# Tuning an antibody Fv against a Bacteroidales DUF4248 protein

Target, a DUF4248 domain-containing protein: MSDFKIHAYGLQELAMLYFPNSTPQSASNQLKKWMNKEKLLAKLEDAGYSTGQKILTPRQVRTITDHVGEP

Starting Fv: VH: EVQLVESGGVLVKPGGSLKLSCAASGFTFSDYSMSWVRQTPEKRLEWVATISRSGSFTYYTDDVKGRFTVSRDNARNNLFLQMSHLRSEDTGIYYCSRRGVSSSSTFWGRGTTLTVSS VL: DIQMTQSPTSLSVSVGETVTITCRISENIYNLLAWYQQKEGKSPQLLVYAASNLVDGVPSRFSGSGSGTQYSLKINSLQSEDFGNYYCQHSFQYPLTFGGGTKVEIK

A model of the two together, with the target as the first chain:
């Protein structure tokens, strides 16, 4: 087993770490629902996130994982 | 080798206060969210609190809100649970745990026993 | 809060029998369900994560299955070291609730 590390991820790539038994589309959709929660979305926007991004910056990944926990 | 060692559990009278500690080693402590989970005398497991990597976010079960505070010292690899207004229902074994949301990275310490009794 | 209903509460079984423990959940948790084993005097140990992923070193007689709102832990050909308490837990959202537990004991 490997430790999770902060770096840039594809949105779908990160989603599959959280939801490994889901299809890529289902995993991405659920991660987007988590990201759209009011407190987290505001912090992500401050970190430069915009709807439609396919690649998340390390800062955006840190923001998500600090809020919801590490996969 | 990952280790989590809880301490501070004792007998306390109702209404009392107590601080539990958890010493972490064998991993980069500041990379993980940490939780407190307790086990009642009836063997039920109850999540108590979680703190994010940096300590910026804390989450508590409703039963303990306003009475318990989770904190961490990343420089010294310690997790803490400050408890006040203790009730008999708080009696149990308190475990420190490293949180993994969807992975096998979850790890539990050995626990420390708190008894709240007259 | 997500309600977790674990059944049965207890089982009295013999070595070699097959055991199934079920966890029913009040809403979809997207397979973010873990199973723990706790032997007498020990802390809980993770057996299964993400509903069906077996932790390295856990015997293959254990398996997790299910999706949505219903999940199961199965122990094929139960061994003497498998007696103890079993718990499900979701990690989908706070609060991170546990099932009520299942005691598996010798008949």

The heavy chain meets the target's last helix and C-terminal tail, from Thr65 to Pro71, while the light chain covers Phe19, Pro20, Gln30 and Trp34. Binder residues carry H: or L: and are numbered sequentially along each chain; unprefixed residues are the target's. All structures and binding effects here are computed, not measured. Each variant is compared with the template, the best design so far.

## CDR-H2 and the flanking loops

H:F57V shrinks a CDR-H2 residue that rests on Lys43 and Asp66. This variant is predicted to bind much less strongly. No reliable pose emerges, so the ring may be an important support in this background.

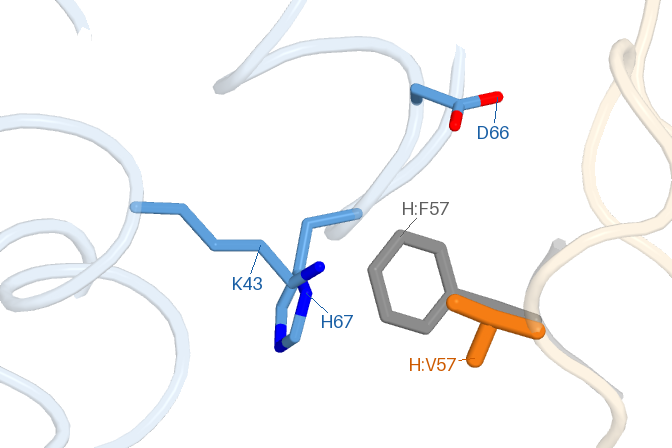
H:F57V overlaid on the template's pose near Lys43, Asp66 and His67, with the old side chain gray, the new one orange and target residues blue. Here and below, any dashes link polar atoms that lie close in one sampled model; a bond that most other predictions lack is treated as absent in the text.

H:S105H replaces a serine that grazes Pro71, and L:Y30F removes the hydroxyl from a ring lying against Phe19 and Gln30. Introducing both is predicted to raise binding greatly, and they enter the template. H:His105 reaches Asp3, L:Phe30 keeps the old contacts, and H:Val101 and H:Ser102 gain backbone hydrogen bonds to Pro71. This variant alone cannot divide the credit.

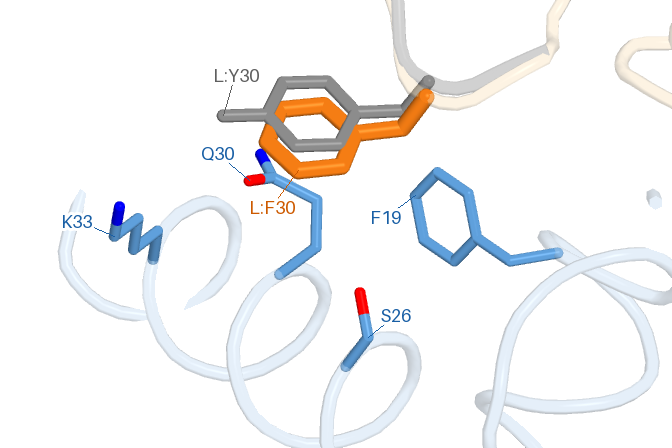
L:Y30F beside Phe19, Ser26, Gln30 and Lys33.

H:Y59Q replaces a tyrosine hydrogen-bonded to His67. It is expected to raise affinity and is carried forward. The glutamine makes no lasting contact, but H:Tyr32 settles against Asp3, H:Ser52 against Asp66 and H:Arg53 against Ile6, the arginine letting go of Thr65 and Asp66. The benefit may come from this repacking.

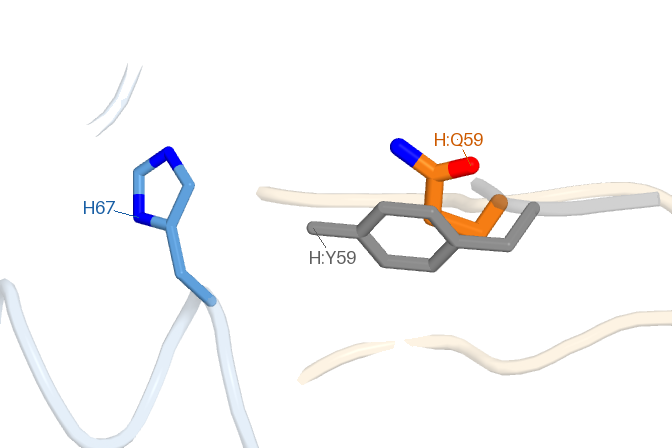
H:Y59Q beside His67.

## The heavy chain around the target's termini

H:S33N alters a serine that hydrogen-bonds to Glu70, while H:H105D replaces the histidine touching Met1, Ser2 and Asp3. As modelled, the pair leaves the binder holding the target far less tightly. No dependable pose is found. Asparagine could crowd Glu70, or aspartate could repel Asp3.

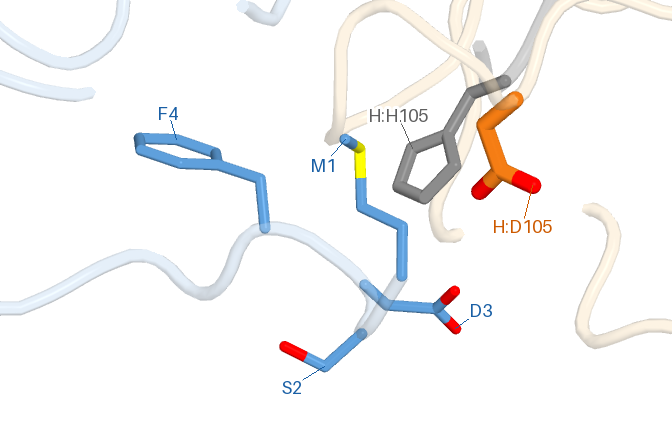
H:H105D overlaid on the template's pose near Met1, Ser2, Asp3 and Phe4.

H:S33Y changes the same Glu70 partner, alongside H:S103M, whose serine touches Met1 and hydrogen-bonds to the Pro71 backbone. This variant is computed to bind much more weakly. Its pose is again uncertain; either bulky side chain might disturb a close polar fit.

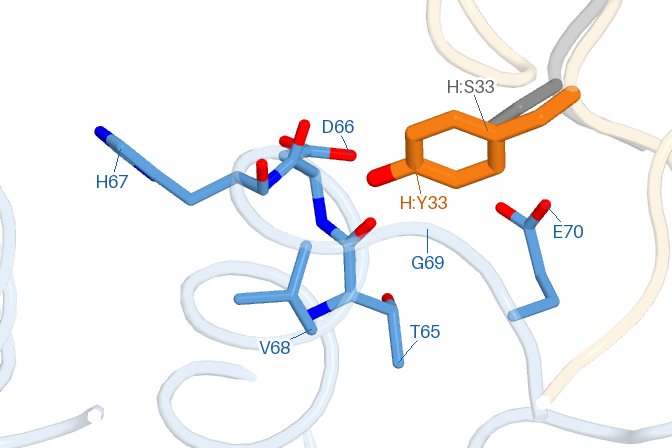
H:S33Y overlaid on the template's pose along Thr65 to Glu70.

H:F57V returns, with the phenylalanine now lying on Asp66 and His67. Introducing it here is predicted to raise binding, and it joins the template. Valine keeps both contacts. These don't explain the reversal, though the intervening substitutions may have made the ring dispensable.

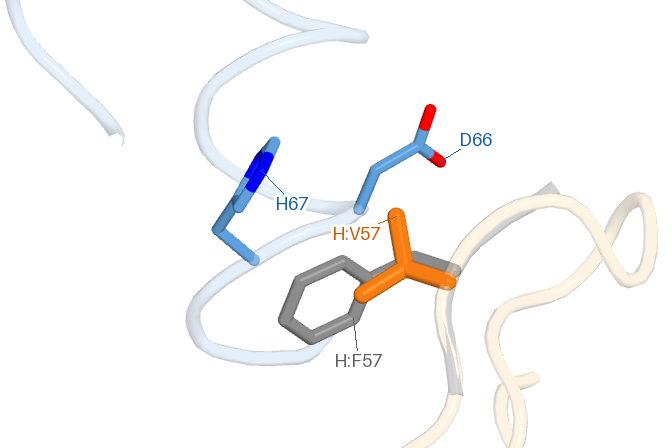
H:F57V beside Asp66 and His67.

H:S104L enlarges a CDR-H3 serine that only brushes Met1. It is expected to lower affinity sharply. Leucine finds no stable partner, while H:Ser102 and H:Ser103 lose hydrogen bonds to the backbone of Tyr18 or Pro71. The serine likely matters for loop shape.

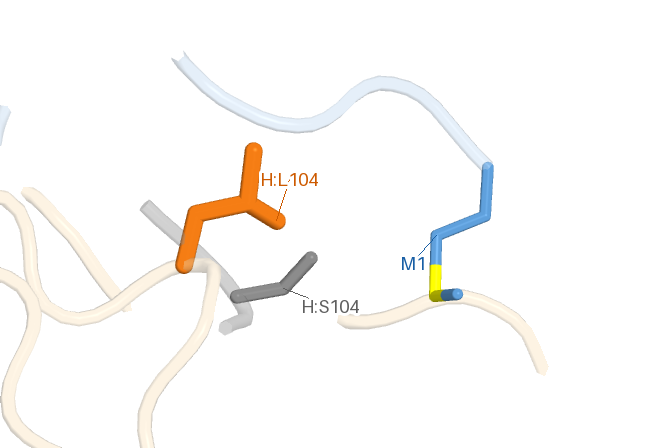
H:S104L near Met1.

H:S33E changes the serine bonded to Glu70 on its own. The prediction is that this leaves the binder attached far less tightly. Glutamate presses against Gly69 and Glu70 and hydrogen-bonds to the latter's backbone, but it puts two negative charges together. CDR-H2 also loses packing on Asp66 and Ile6. Repulsion is plausible, although size could be a problem common to all the replacements tried here.

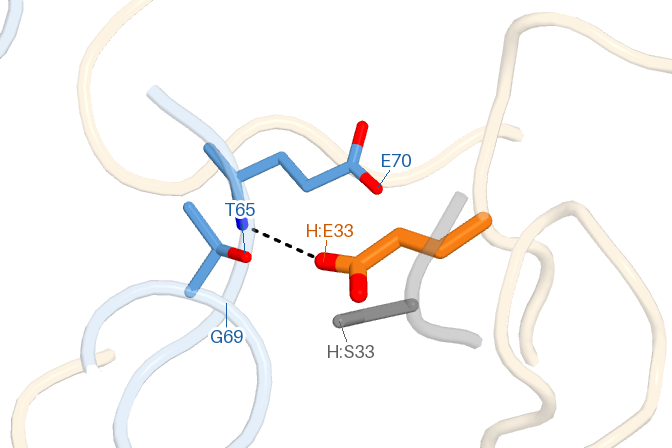
H:S33E beside Thr65, Gly69 and Glu70.

H:S102Y replaces a serine that sits against Tyr18 and hydrogen-bonds to the backbones of Leu17, Tyr18 and Pro71. The variant is predicted to bind far less strongly. Tyrosine lies on Pro20 and Pro71 and keeps the main-chain bond to Pro71, but the serine's other bonds vanish. H:Arg53 regains Thr65 and Asp66, apparently without compensating. A hydroxyl at the end of a ring likely cannot stand in for one close to the backbone.

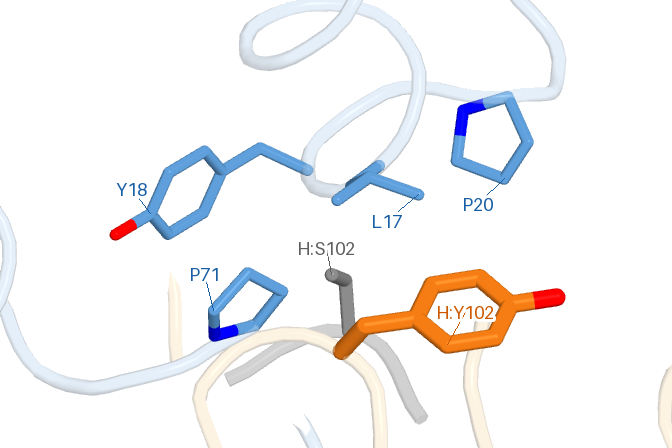
H:S102Y among Leu17, Tyr18, Pro20 and Pro71.

## The aromatic rim and the central loops

L:F30P and L:F92P remove rings that contact Phe19 and Gln30, and Gln30 and Trp34, respectively. Introducing both is predicted to lower binding substantially. L:Pro30 keeps the same neighbors and L:Pro92 touches Trp34 and Val68, but the heavy chain loses packing on His67, Pro71 and Asp3. Proline offers less surface and restricts the backbone, so either substitution could shift the Fv.

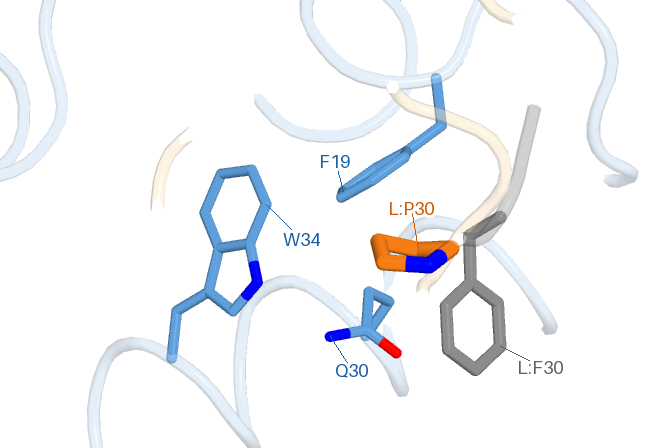
L:F30P beside Phe19, Gln30 and Trp34.

H:Y32V removes a tyrosine that touches and hydrogen-bonds to Asp3, while H:S52Y enlarges a serine resting on Asp66. Together they are expected to reduce affinity greatly. No trustworthy pose results, leaving both the lost bond and crowding at Asp66 as possible causes.

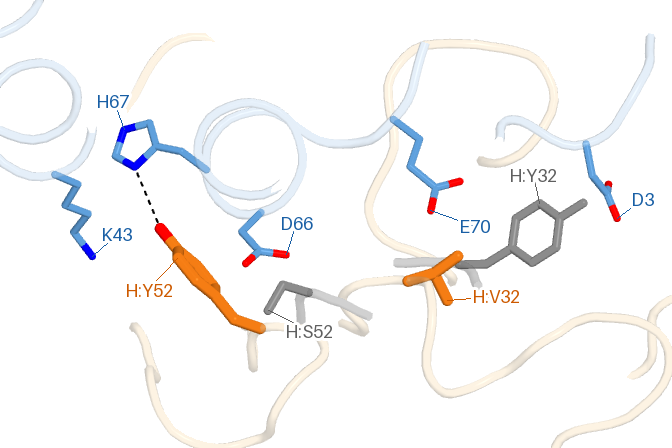
H:S52Y and H:Y32V with Asp3, Lys43, Asp66, His67 and Glu70.

H:S102V puts a small hydrophobic residue in place of the serine linking Leu17, Tyr18 and Pro71. As modelled, it leaves the binder gripping the target much less tightly. Valine touches Tyr18 and Pro71 without hydrogen bonding, and both its neighbors lose bonds to Pro71. Alongside the tyrosine result, this suggests the position needs a short polar side chain.

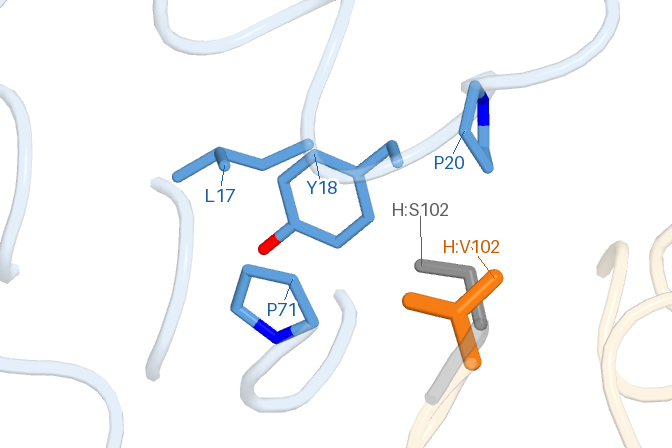
H:S102V among Leu17, Tyr18, Pro20 and Pro71.

## The His67 edge, CDR-L1 and CDR-H3

H:V57T swaps a methyl for a hydroxyl where valine contacts Asp66 and His67. The variant is predicted to bind less strongly. Threonine only skims Asp66, although H:Ser103 picks up Met1. Since the two side chains are similar in shape, nonpolar character seems to matter here.

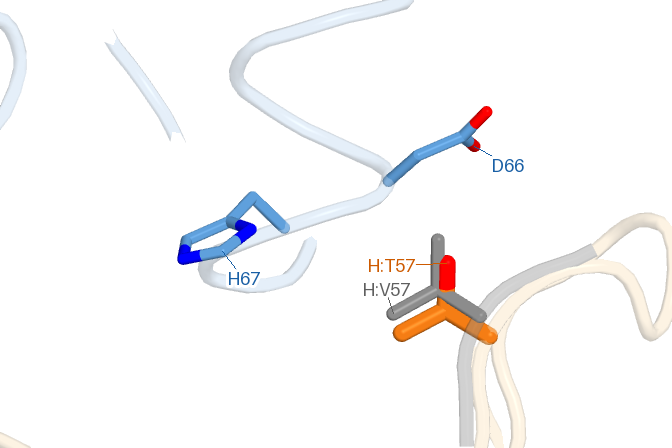
H:V57T beside Asp66 and His67.

H:Q59Y restores tyrosine where glutamine hardly reaches His67, and H:G100A adds a methyl where glycine grazes Glu70 and Pro71. Introducing the pair is predicted to raise binding, so both are kept. H:Tyr59 leans on His67 and hydrogen-bonds to its backbone, while H:Ala100 remains peripheral and some packing on Asp3 and Gln30 is lost. Alanine might steady the loop, or tyrosine might fit better beside H:Val57. Neither can be credited alone, especially as glutamine was favored earlier.

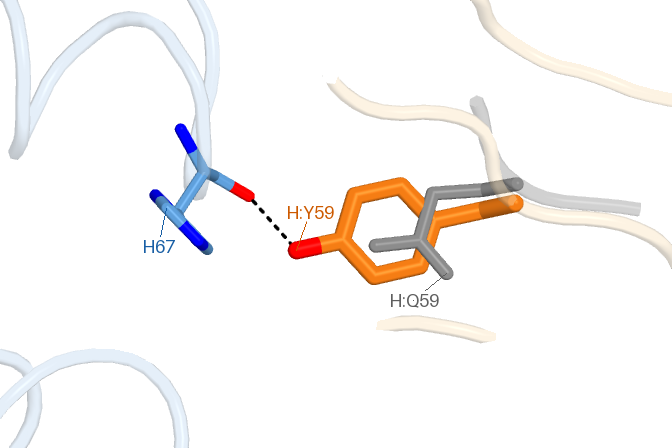
H:Q59Y beside His67.

L:F30Y returns the hydroxyl to the ring against Phe19 and Gln30. It is expected to lower affinity markedly. Both contacts persist and L:Phe92 regains Gln30, so contacts alone don't explain the drop. Partly burying a hydroxyl with no partner could be costly. The result suggests L:Y30F contributed to the earlier paired gain.

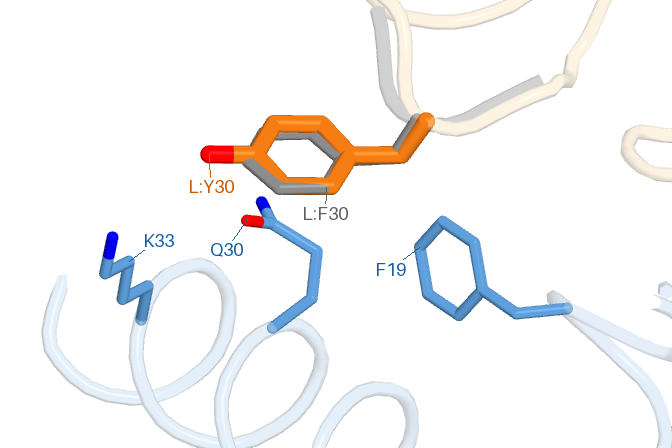
L:F30Y beside Phe19, Gln30 and Lys33.

H:R99F replaces an arginine hydrogen-bonded to the Val68 backbone, and H:H105N replaces the histidine that touches Met1 and bonds to Asp3. These are computed to leave the binder holding the target less tightly. Phenylalanine just brushes Glu70 and asparagine has no consistent partner. Despite new packing on Pro20 and Met1, CDR-H3 loses hydrogen bonds to Tyr18 and Pro71. Either substitution may loosen the loop.

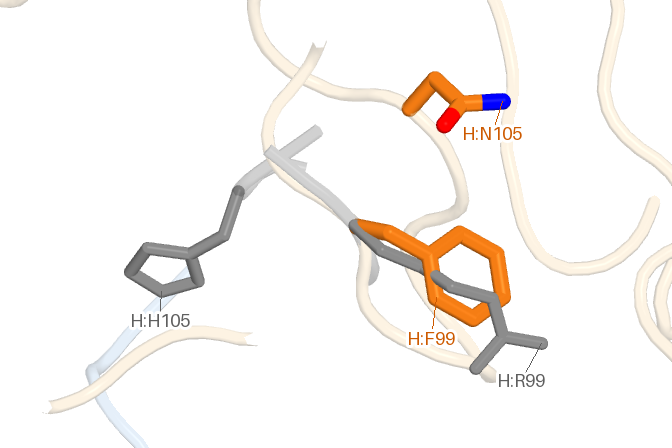
H:H105N and H:R99F, with the template overlaid on the variant's pose and no target residue close enough to draw.

## The complete interface

The best design carries H:F57V, H:G100A, H:S105H and L:Y30F. It has a confidently modelled interface and is predicted to bind far better than the starting Fv.

Final Fv: VH: EVQLVESGGVLVKPGGSLKLSCAASGFTFSDYSMSWVRQTPEKRLEWVATISRSGSVTYYTDDVKGRFTVSRDNARNNLFLQMSHLRSEDTGIYYCSRRAVSSSHTFWGRGTTLTVSS VL: DIQMTQSPTSLSVSVGETVTITCRISENIFNLLAWYQQKEGKSPQLLVYAASNLVDGVPSRFSGSGSGTQYSLKINSLQSEDFGNYYCQHSFQYPLTFGGGTKVEIK

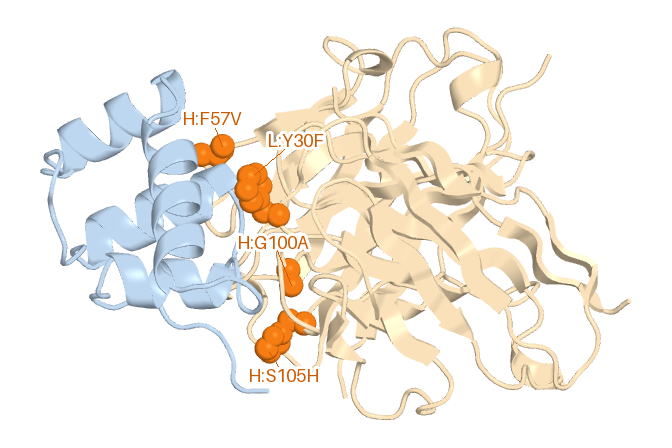
The final complex, with the target pale blue, the binder pale orange and side chains that differ from the start as orange spheres.

The predictions favor small polar residues at the center: H:Ser33 against Glu70, H:Ser102 bridging the Leu17, Tyr18 and Pro71 backbones, and H:Ser104 apparently supporting that loop. Around them, the model retains H:Val101 and H:Ser103 along the tail, H:Arg53 pairing with Glu70, H:Arg99 bonding to Val68, and H:Tyr32 and H:His105 at Asp3, though none was tested alone.

At the edges, the predictions favor nonpolar packing: phenylalanine over tyrosine at L:30, L:Leu32 and L:Phe92 against Phe19 and Trp34, and valine at H:57. Preferences at H:57, and possibly H:59, depend on the surrounding sequence. The predictions argue against bulk in the CDR-H3 serine stretch, acidic residues facing Glu70 or perhaps Asp3, and replacing both light-chain rings with proline.